# Binder mutations at the interface with an Actinomycetota core-binding domain

The target is a core-binding (CB) domain-containing protein from an Actinomycetota bacterium.

Target sequence: MAPAPWDPENPLEFEATHPYVRTFWTAYVGPSAVADYLRLVRAAEKDSAIKRPRSLASLARHQLARVTKQGLEVRMTVPPLSVAQVMRLTPSVRRMHAAWRIQHPR

Starting binder sequence: NKRVRFVGDDDDDGAENLFFGVIAQLDPEEQEFGLEVLEMIDSEEIRARLKAIFKKYSKKQLKKALKKLFKLYKKNGGFKSADEFVNAFKKLVQ

Here is the predicted structure of the unmutated complex.
């Protein structure tokens, strides 16, 4: 049985705490941004207020958060990195991503 | 998506919400600039001066001033200090 091909038309989104996010989104946007993102997600889940983190512009740039008339919204699920985003990773991390893709064909 | 609420002291809650409302009316590149302005503030004095501006002027005045401030930011390659950009913002909103 051949491995399933990568299918960008039907990407599965991940919980914010998923190992994929911790590994590959951290490599793409940096650990401070992911830490801030997770704090925002946790605050949104609990409907609690938090101190404004320093990474909001970065999170908005990478579409993990957006500004609305009512304030800031944060994604509760995270898409896989696009092809363009993967190409910006180091070669070793890109190889890890390719291996992950093979092991998680769905 | 879910909305995030931010802790402020009694002086901050209204000002931040007003500012996010103004930012939301801007184009995406300008919105990123607005968030960067908030991130550049690291003193209570500068924060208080910005809050005073946010509370004193209408959303329309603030939006117009922020668009002009973004153009100045791009033309000059940034601001040298938080004090410089607050002074520029205050002049542009008047």
């Amino acid at each position: 049985m051949a491995p399933a091909p990568w299918d960008p038309e039907n990407p599965l989104e991940f919980e914010a705490t998923h190992p994929y996010v911790r590994t590959f989104w951290t490599a793409y946007v940096g650990p401070s941004a992911v830490a801030d993102y997770l704090r925002l997600v946790r605050a949104a889940e609990k409907d609690s207020a938090i101190k404004r983190p320093r990474s909001l512009a970065s999170l908005a740039r990478h579409q993990l958060a957006r500004v609305t008339k009512q304030g800031l919204e944060v994604r509760m699920t995270v898409p896989p990195l696009s092809v363009a985003q993967v190409m910006r990773l180091t070669p070793s991390v890109r190889r890890m991503h390719a291996a992950w893709r093979i092991q998680h064909p769905r | 998506n879910k909305r995030v609420r931010f802790v402020g002291d009694d002086d901050d809650d209204g000002a931040e919400n007003l500012f996010f409302g103004v930012i939301a009316q801007l184009d995406p590149e300008e919105q990123e600039f607005g968030l960067e302005v908030l991130e550049m503030i690291d003193s209570e004095e500068i924060r208080a001066r910005l809050k005073a501006i946010f509370k004193k002027y209408s959303k329309k005045q603030l939006k117009k001033a922020l668009k002009k401030l973004f153009k100045l930011y791009k033309k000059n390659g940034g601001f040298k200090s938080a004090d410089e950009f607050v002074n520029a913002f205050k002049k542009l909103v008047q």

All structures and binding effects here are computed predictions, and experiments might show something different.

## The binder's N-terminal loop and helix 2

The first candidate, K2I+E32W+E36D, is predicted to decrease affinity sharply relative to the starting design, which remains the current lead. In the lead, binder Lys2 lies against target Ala44 and Met76, while Glu32 and Glu36 both form salt bridges with target Arg61. Tryptophan removes one of these charges and aspartate shortens the other's reach. The candidate has no reliable placement on the target, so any explanation rests on the old contacts.

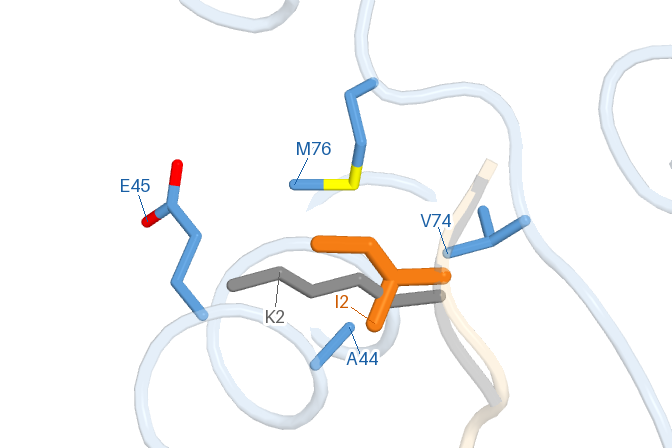
Binder mutation K2I near target Ala44, Val74 and Met76, with the old side chain gray, the new one orange and target residues blue. Each close-up shows one of several predicted models, with close polar atoms joined by dashes; only those that persist from model to model count as bonds in the text.

With V4E+E36K+E39K, the binder is expected to bind much worse, and its position is uncertain. Binder Val4 normally rests against target Leu40 and Val74, a nonpolar setting that is costly for a charge. The two lysines replace glutamates beside target Arg61 and Arg54, probably turning attraction into repulsion.

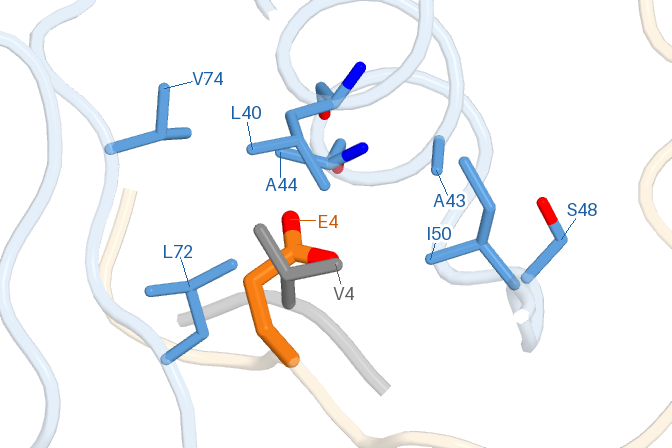
Binder mutation V4E near target Leu40, Ile50, Leu72 and Val74.

The predicted affinity of V7T+E32D comes out behind the current lead, with no dependable bound structure. Binder Val7 touches target Ala49 and Ile50 and forms a backbone hydrogen bond with Ile50. Threonine keeps its shape but brings a hydroxyl to this nonpolar contact, and Asp32 may reach target Arg61 less easily than glutamate.

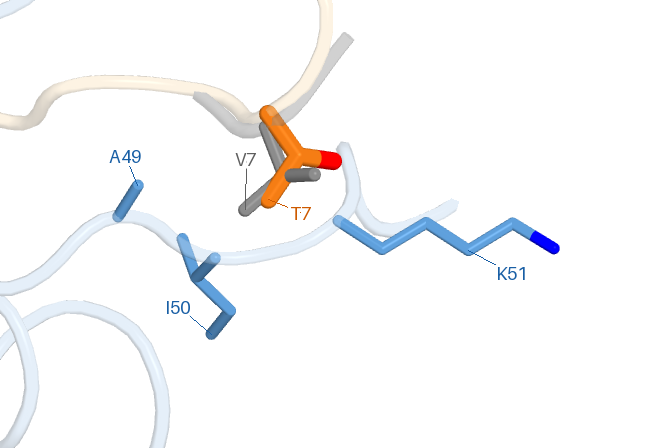
Binder mutation V7T near target Ala49, Ile50 and Lys51.

E29D+L35I is modelled as affinity-reducing and also leaves the binding arrangement unresolved. Binder Glu29 has no consistent target partner, whereas Leu35 sits against target Leu56, Ala57 and Val67. Isoleucine branches closer to the backbone and may fit that surface less well, although its effect is not isolated.

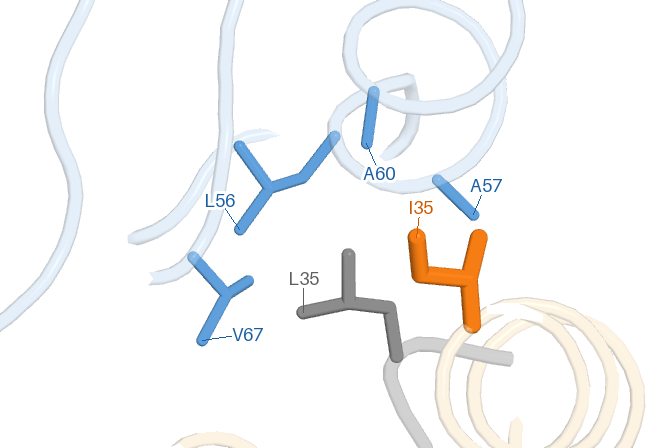
Binder mutation L35I near target Leu56, Ala57, Ala60 and Val67.

Predicted binding under K2E+R3Q+F6P is severely impaired, and the binder cannot be placed with confidence. In the lead, binder Phe6 contacts target Leu40, Ile50, Arg52 and Leu72. Proline removes the aromatic ring and constrains a loop whose backbone pairs with the target on either side. The candidate also reverses the charge at binder position 2 and neutralizes Arg3, which touches target Gln70.

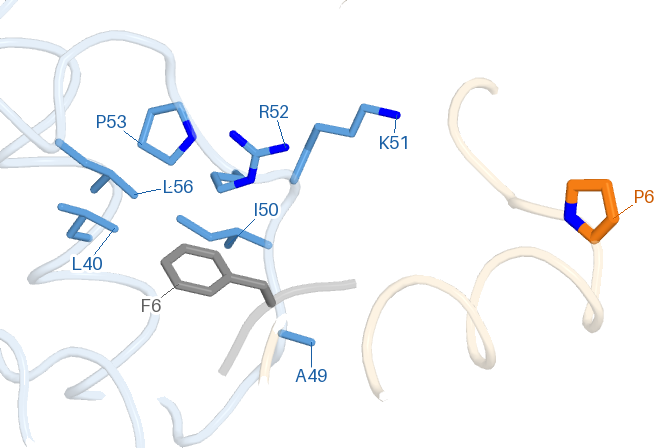
Binder mutation F6P, overlaid on the earlier design's pose, near target Leu40, Ile50, Arg52 and Leu56.

## Contacts around target Ile50, Arg52 and Val67

The model indicates that V7L+A24E+L38Q weakens the interface, without settling on a bound arrangement. Leucine enlarges binder Val7 beside target Ala49 and Ile50. Glutamate adds bulk and charge where binder Ala24 meets target Val67, Thr68 and Lys69. Binder Leu38 bonds to target Arg52 through its backbone, so that contact does not explain what glutamine would change.

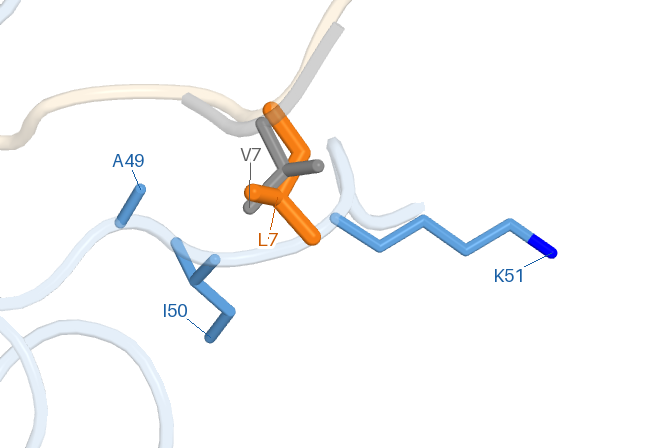
Binder mutation V7L near target Ala49, Ile50 and Lys51.

V7L+I23D+E32R lowers the binder's predicted affinity, and its placement is again unreliable. Aspartate puts a charge where binder Ile23 makes a hydrophobic contact with target Val67, and Arg32 replaces the salt bridge to target Arg61 with a like charge. Either could be costly, so this second appearance of V7L does not establish that leucine is harmful.

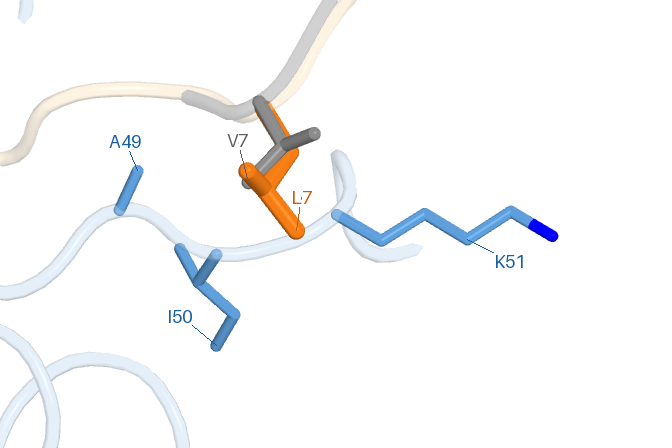
Binder mutation V7L beside target Ala49, Ile50 and Lys51.

If F6M+R47H is made, the binder is predicted to bind far worse, with no well-defined complex. Histidine might be expected to ease the repulsion between binder Arg47 and target Arg52. Methionine, however, exchanges the rigid ring of binder Phe6 for a flexible chain, which may cover target Leu40, Ile50 and Leu72 less effectively.

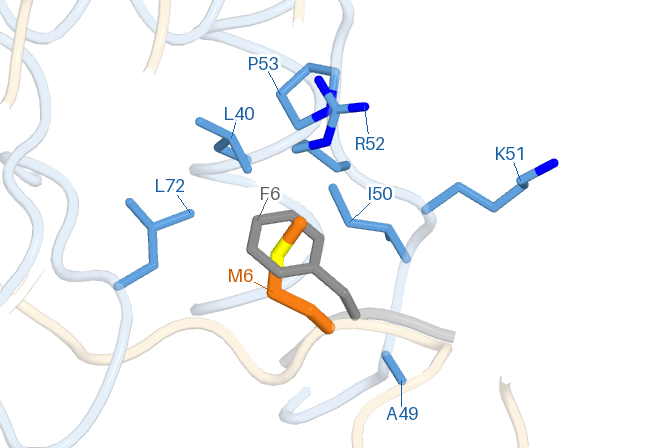
Binder mutation F6M near target Leu40, Ile50, Arg52 and Leu72.

Set against the current lead, G21D+L35I+S43T falls behind in computed affinity and yields no trustworthy pose. In the lead, binder Gly21 only grazes target Lys69, and Ser43 has no persistent partner. Both candidates carrying L35I lose ground, which suggests, without proving, that leucine better suits target Leu56, Ala57 and Val67.

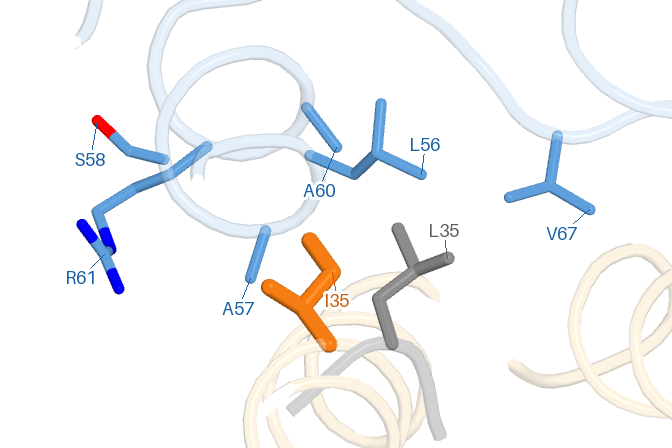
Binder mutation L35I, overlaid on the earlier design's pose, near target Leu56, Ala57, Ala60 and Val67.

The prediction for N1D+E16R+F20Y is a loss of affinity, with the binder's position in doubt. Aspartate brings a negative charge to binder position 1, which touches target Glu73, Val74 and Arg75. Arginine removes the salt bridge from binder Glu16 to target Arg52. Tyrosine adds a hydroxyl to binder Phe20, whose ring lies against target Val67 and Gly71.

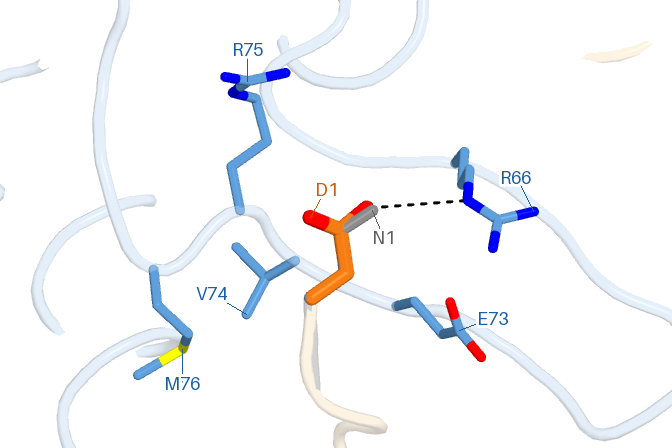
Binder mutation N1D near target Glu73, Val74, Arg75 and Met76.

## The binder helices opposite target Ala57 and Arg61

Under D10G+G21Q+E32V, predicted binding is greatly improved, and this candidate becomes the current lead. Binder Val32 gives up the salt bridge to target Arg61 but still touches that residue and now contacts Ala57 and Ala60. A compact nonpolar side chain plausibly suits these alanines better than the charged or bulky residues tried earlier. Neither Gly10 nor Gln21 makes a steady target contact, but both could affect the binder's conformation, so valine cannot take sole credit.

Elsewhere, binder Val4 and Phe20 gain side-chain contact with target Leu72. Binder Asn1 loses contact with target Glu73, Ala24 loses Val67, and the Glu16 salt bridge to Arg52 disappears.

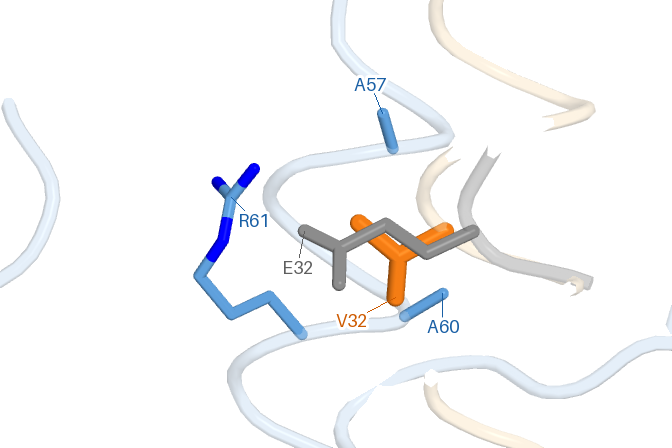
Binder mutation E32V near target Ala57, Ala60 and Arg61.

According to the model, F20L+V32D greatly weakens the interface of this lead and leaves no convincing pose. Aspartate returns a charge to the binder position facing target Ala57 and Ala60. Leucine removes the ring of binder Phe20 from target Val67, Gly71 and Leu72. The result is consistent with a need for nonpolar coverage at one or both sites.

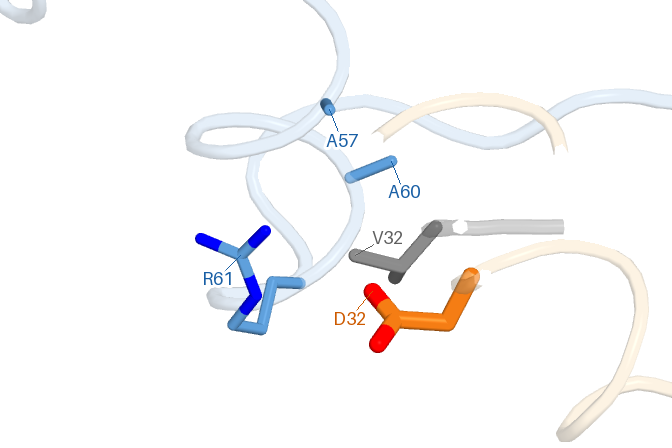
Binder mutation V32D near target Ala57, Ala60 and Arg61.

## Polar contacts from the N-terminal loop and helices

R5I+E39K is expected to decrease the binder's affinity. Binder Ile5 retains the contact with target Ala49 and the backbone bond to Ile50, but loses arginine's salt bridge and hydrogen bond to Asp47. Binder Glu39 lies against target Arg54 and bonds to the Ala57 backbone, whereas Lys39 only brushes Arg54. Binder Phe20 also loses target Gly71 and Leu72. The Glu16 salt bridge to target Arg52 and the Ala24 contact with Val67 return, but apparently do not compensate.

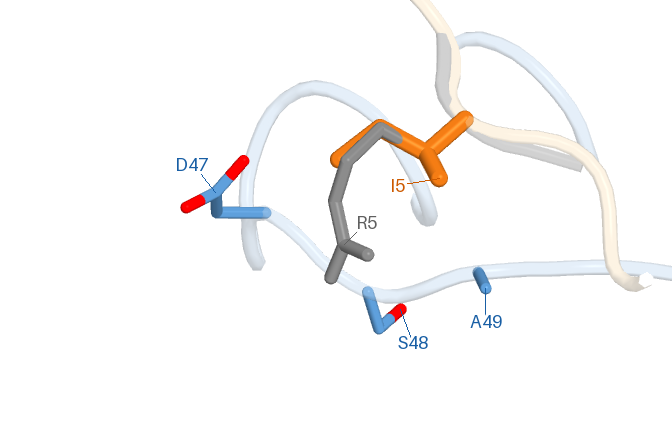
Binder mutation R5I near target Asp47, Ser48 and Ala49.

With R3Q+E39N, the binder is predicted to bind better, and this candidate takes over as the current lead. Binder Gln3 touches target Gln70, as arginine did. Binder Asn39 stays against target Arg54 and bonds to its backbone instead of that of Ala57. Unlike a carboxylate, its amide can both donate and accept hydrogen bonds, which may suit this stretch of backbone. Binder Asn1 also regains contact with target Glu73. The two mutations' contributions are not separated.

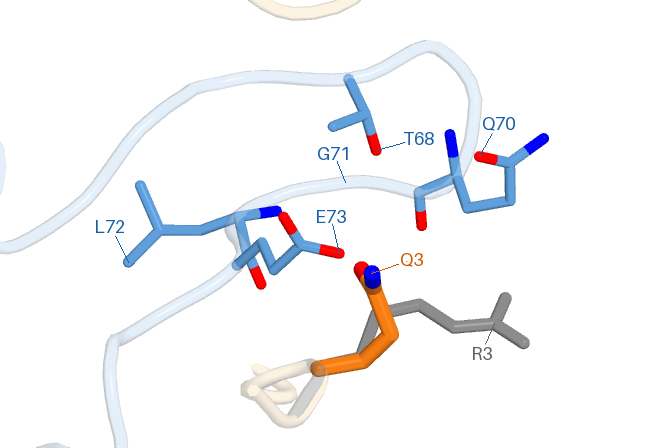
Binder mutation R3Q near target Thr68, Gln70 and Glu73.

In predicted affinity, Q3R+N17M trails the current lead. The restored binder Arg3 still touches target Gln70, position 17 has no steady partner before or after, and binder Phe6 gains contact with target Leu56. These contacts do not explain the decline. Glutamine may be preferable at position 3, but Met17 could equally be responsible.

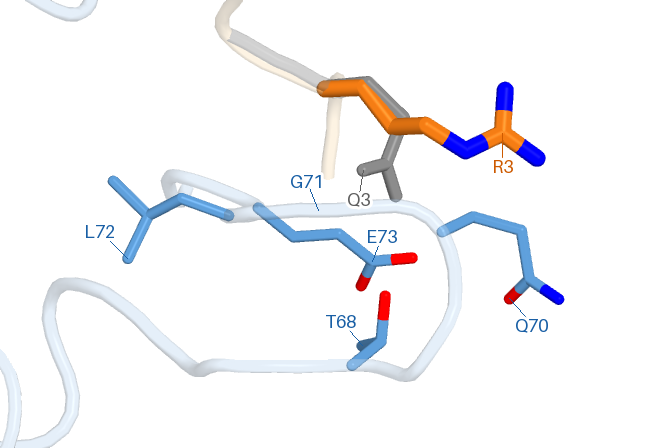
Binder mutation Q3R near target Thr68, Gln70 and Glu73.

F20Y+Q31N is modelled as strongly affinity-reducing, with no credible placement on the target. In the lead, binder Gln31 touches target Val67 and hydrogen-bonds to its backbone, which the shorter asparagine may not reach. The hydroxyl of binder Tyr20 may be poorly accommodated among target Val67, Gly71 and Leu72. Both candidates with F20Y fare worse, though neither tests it alone.

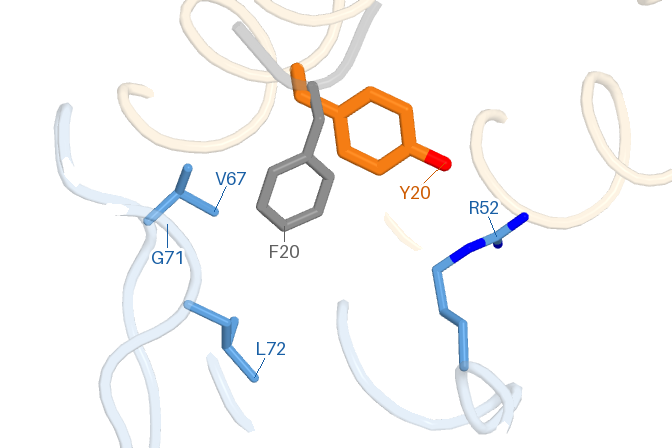
Binder mutation F20Y, overlaid on the earlier design's pose, near target Arg52, Val67, Gly71 and Leu72.

## The complete interface

The best design overall carries R3Q+D10G+G21Q+E32V+E39N. It is predicted to bind far better than the starting design, and its interface is modelled with confidence.

Final binder sequence: NKQVRFVGDGDDDGAENLFFQVIAQLDPEEQVFGLEVLNMIDSEEIRARLKAIFKKYSKKQLKKALKKLFKLYKKNGGFKSADEFVNAFKKLVQ

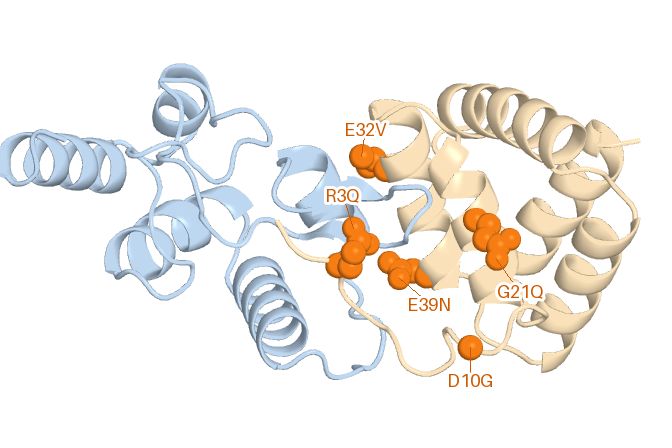
The final complex, with the target pale blue, the binder pale orange and side chains that differ from the start shown as orange spheres.

Every candidate combines mutations, so preferences at single positions are inferences. The predictions favor an N-terminal loop that pairs its backbone with target Val74, Leu72 and Ile50. Within that loop, binder Val4 and the Phe6 ring cover target Leu40, Ile50 and Leu72, Val7 meets Ala49 and Ile50, and Arg5 supplies a positive charge for Asp47.

On the binder's helices, they favor hydrophobic Phe20, Ile23 and Leu35 around target Val67, and a small nonpolar residue such as Val32 against Ala57 and Ala60. The accompanying polar contacts come from the binder amides Gln31 and Asn39, which bond to the target backbone at Val67 and Arg54, and from acidic Glu36, which pairs with Arg61.

The predictions argue against replacing either phenylalanine, putting charges at binder positions 4, 23 or 32, shortening Gln31, or placing positive side chains opposite target Arg52, Arg54 and Arg61.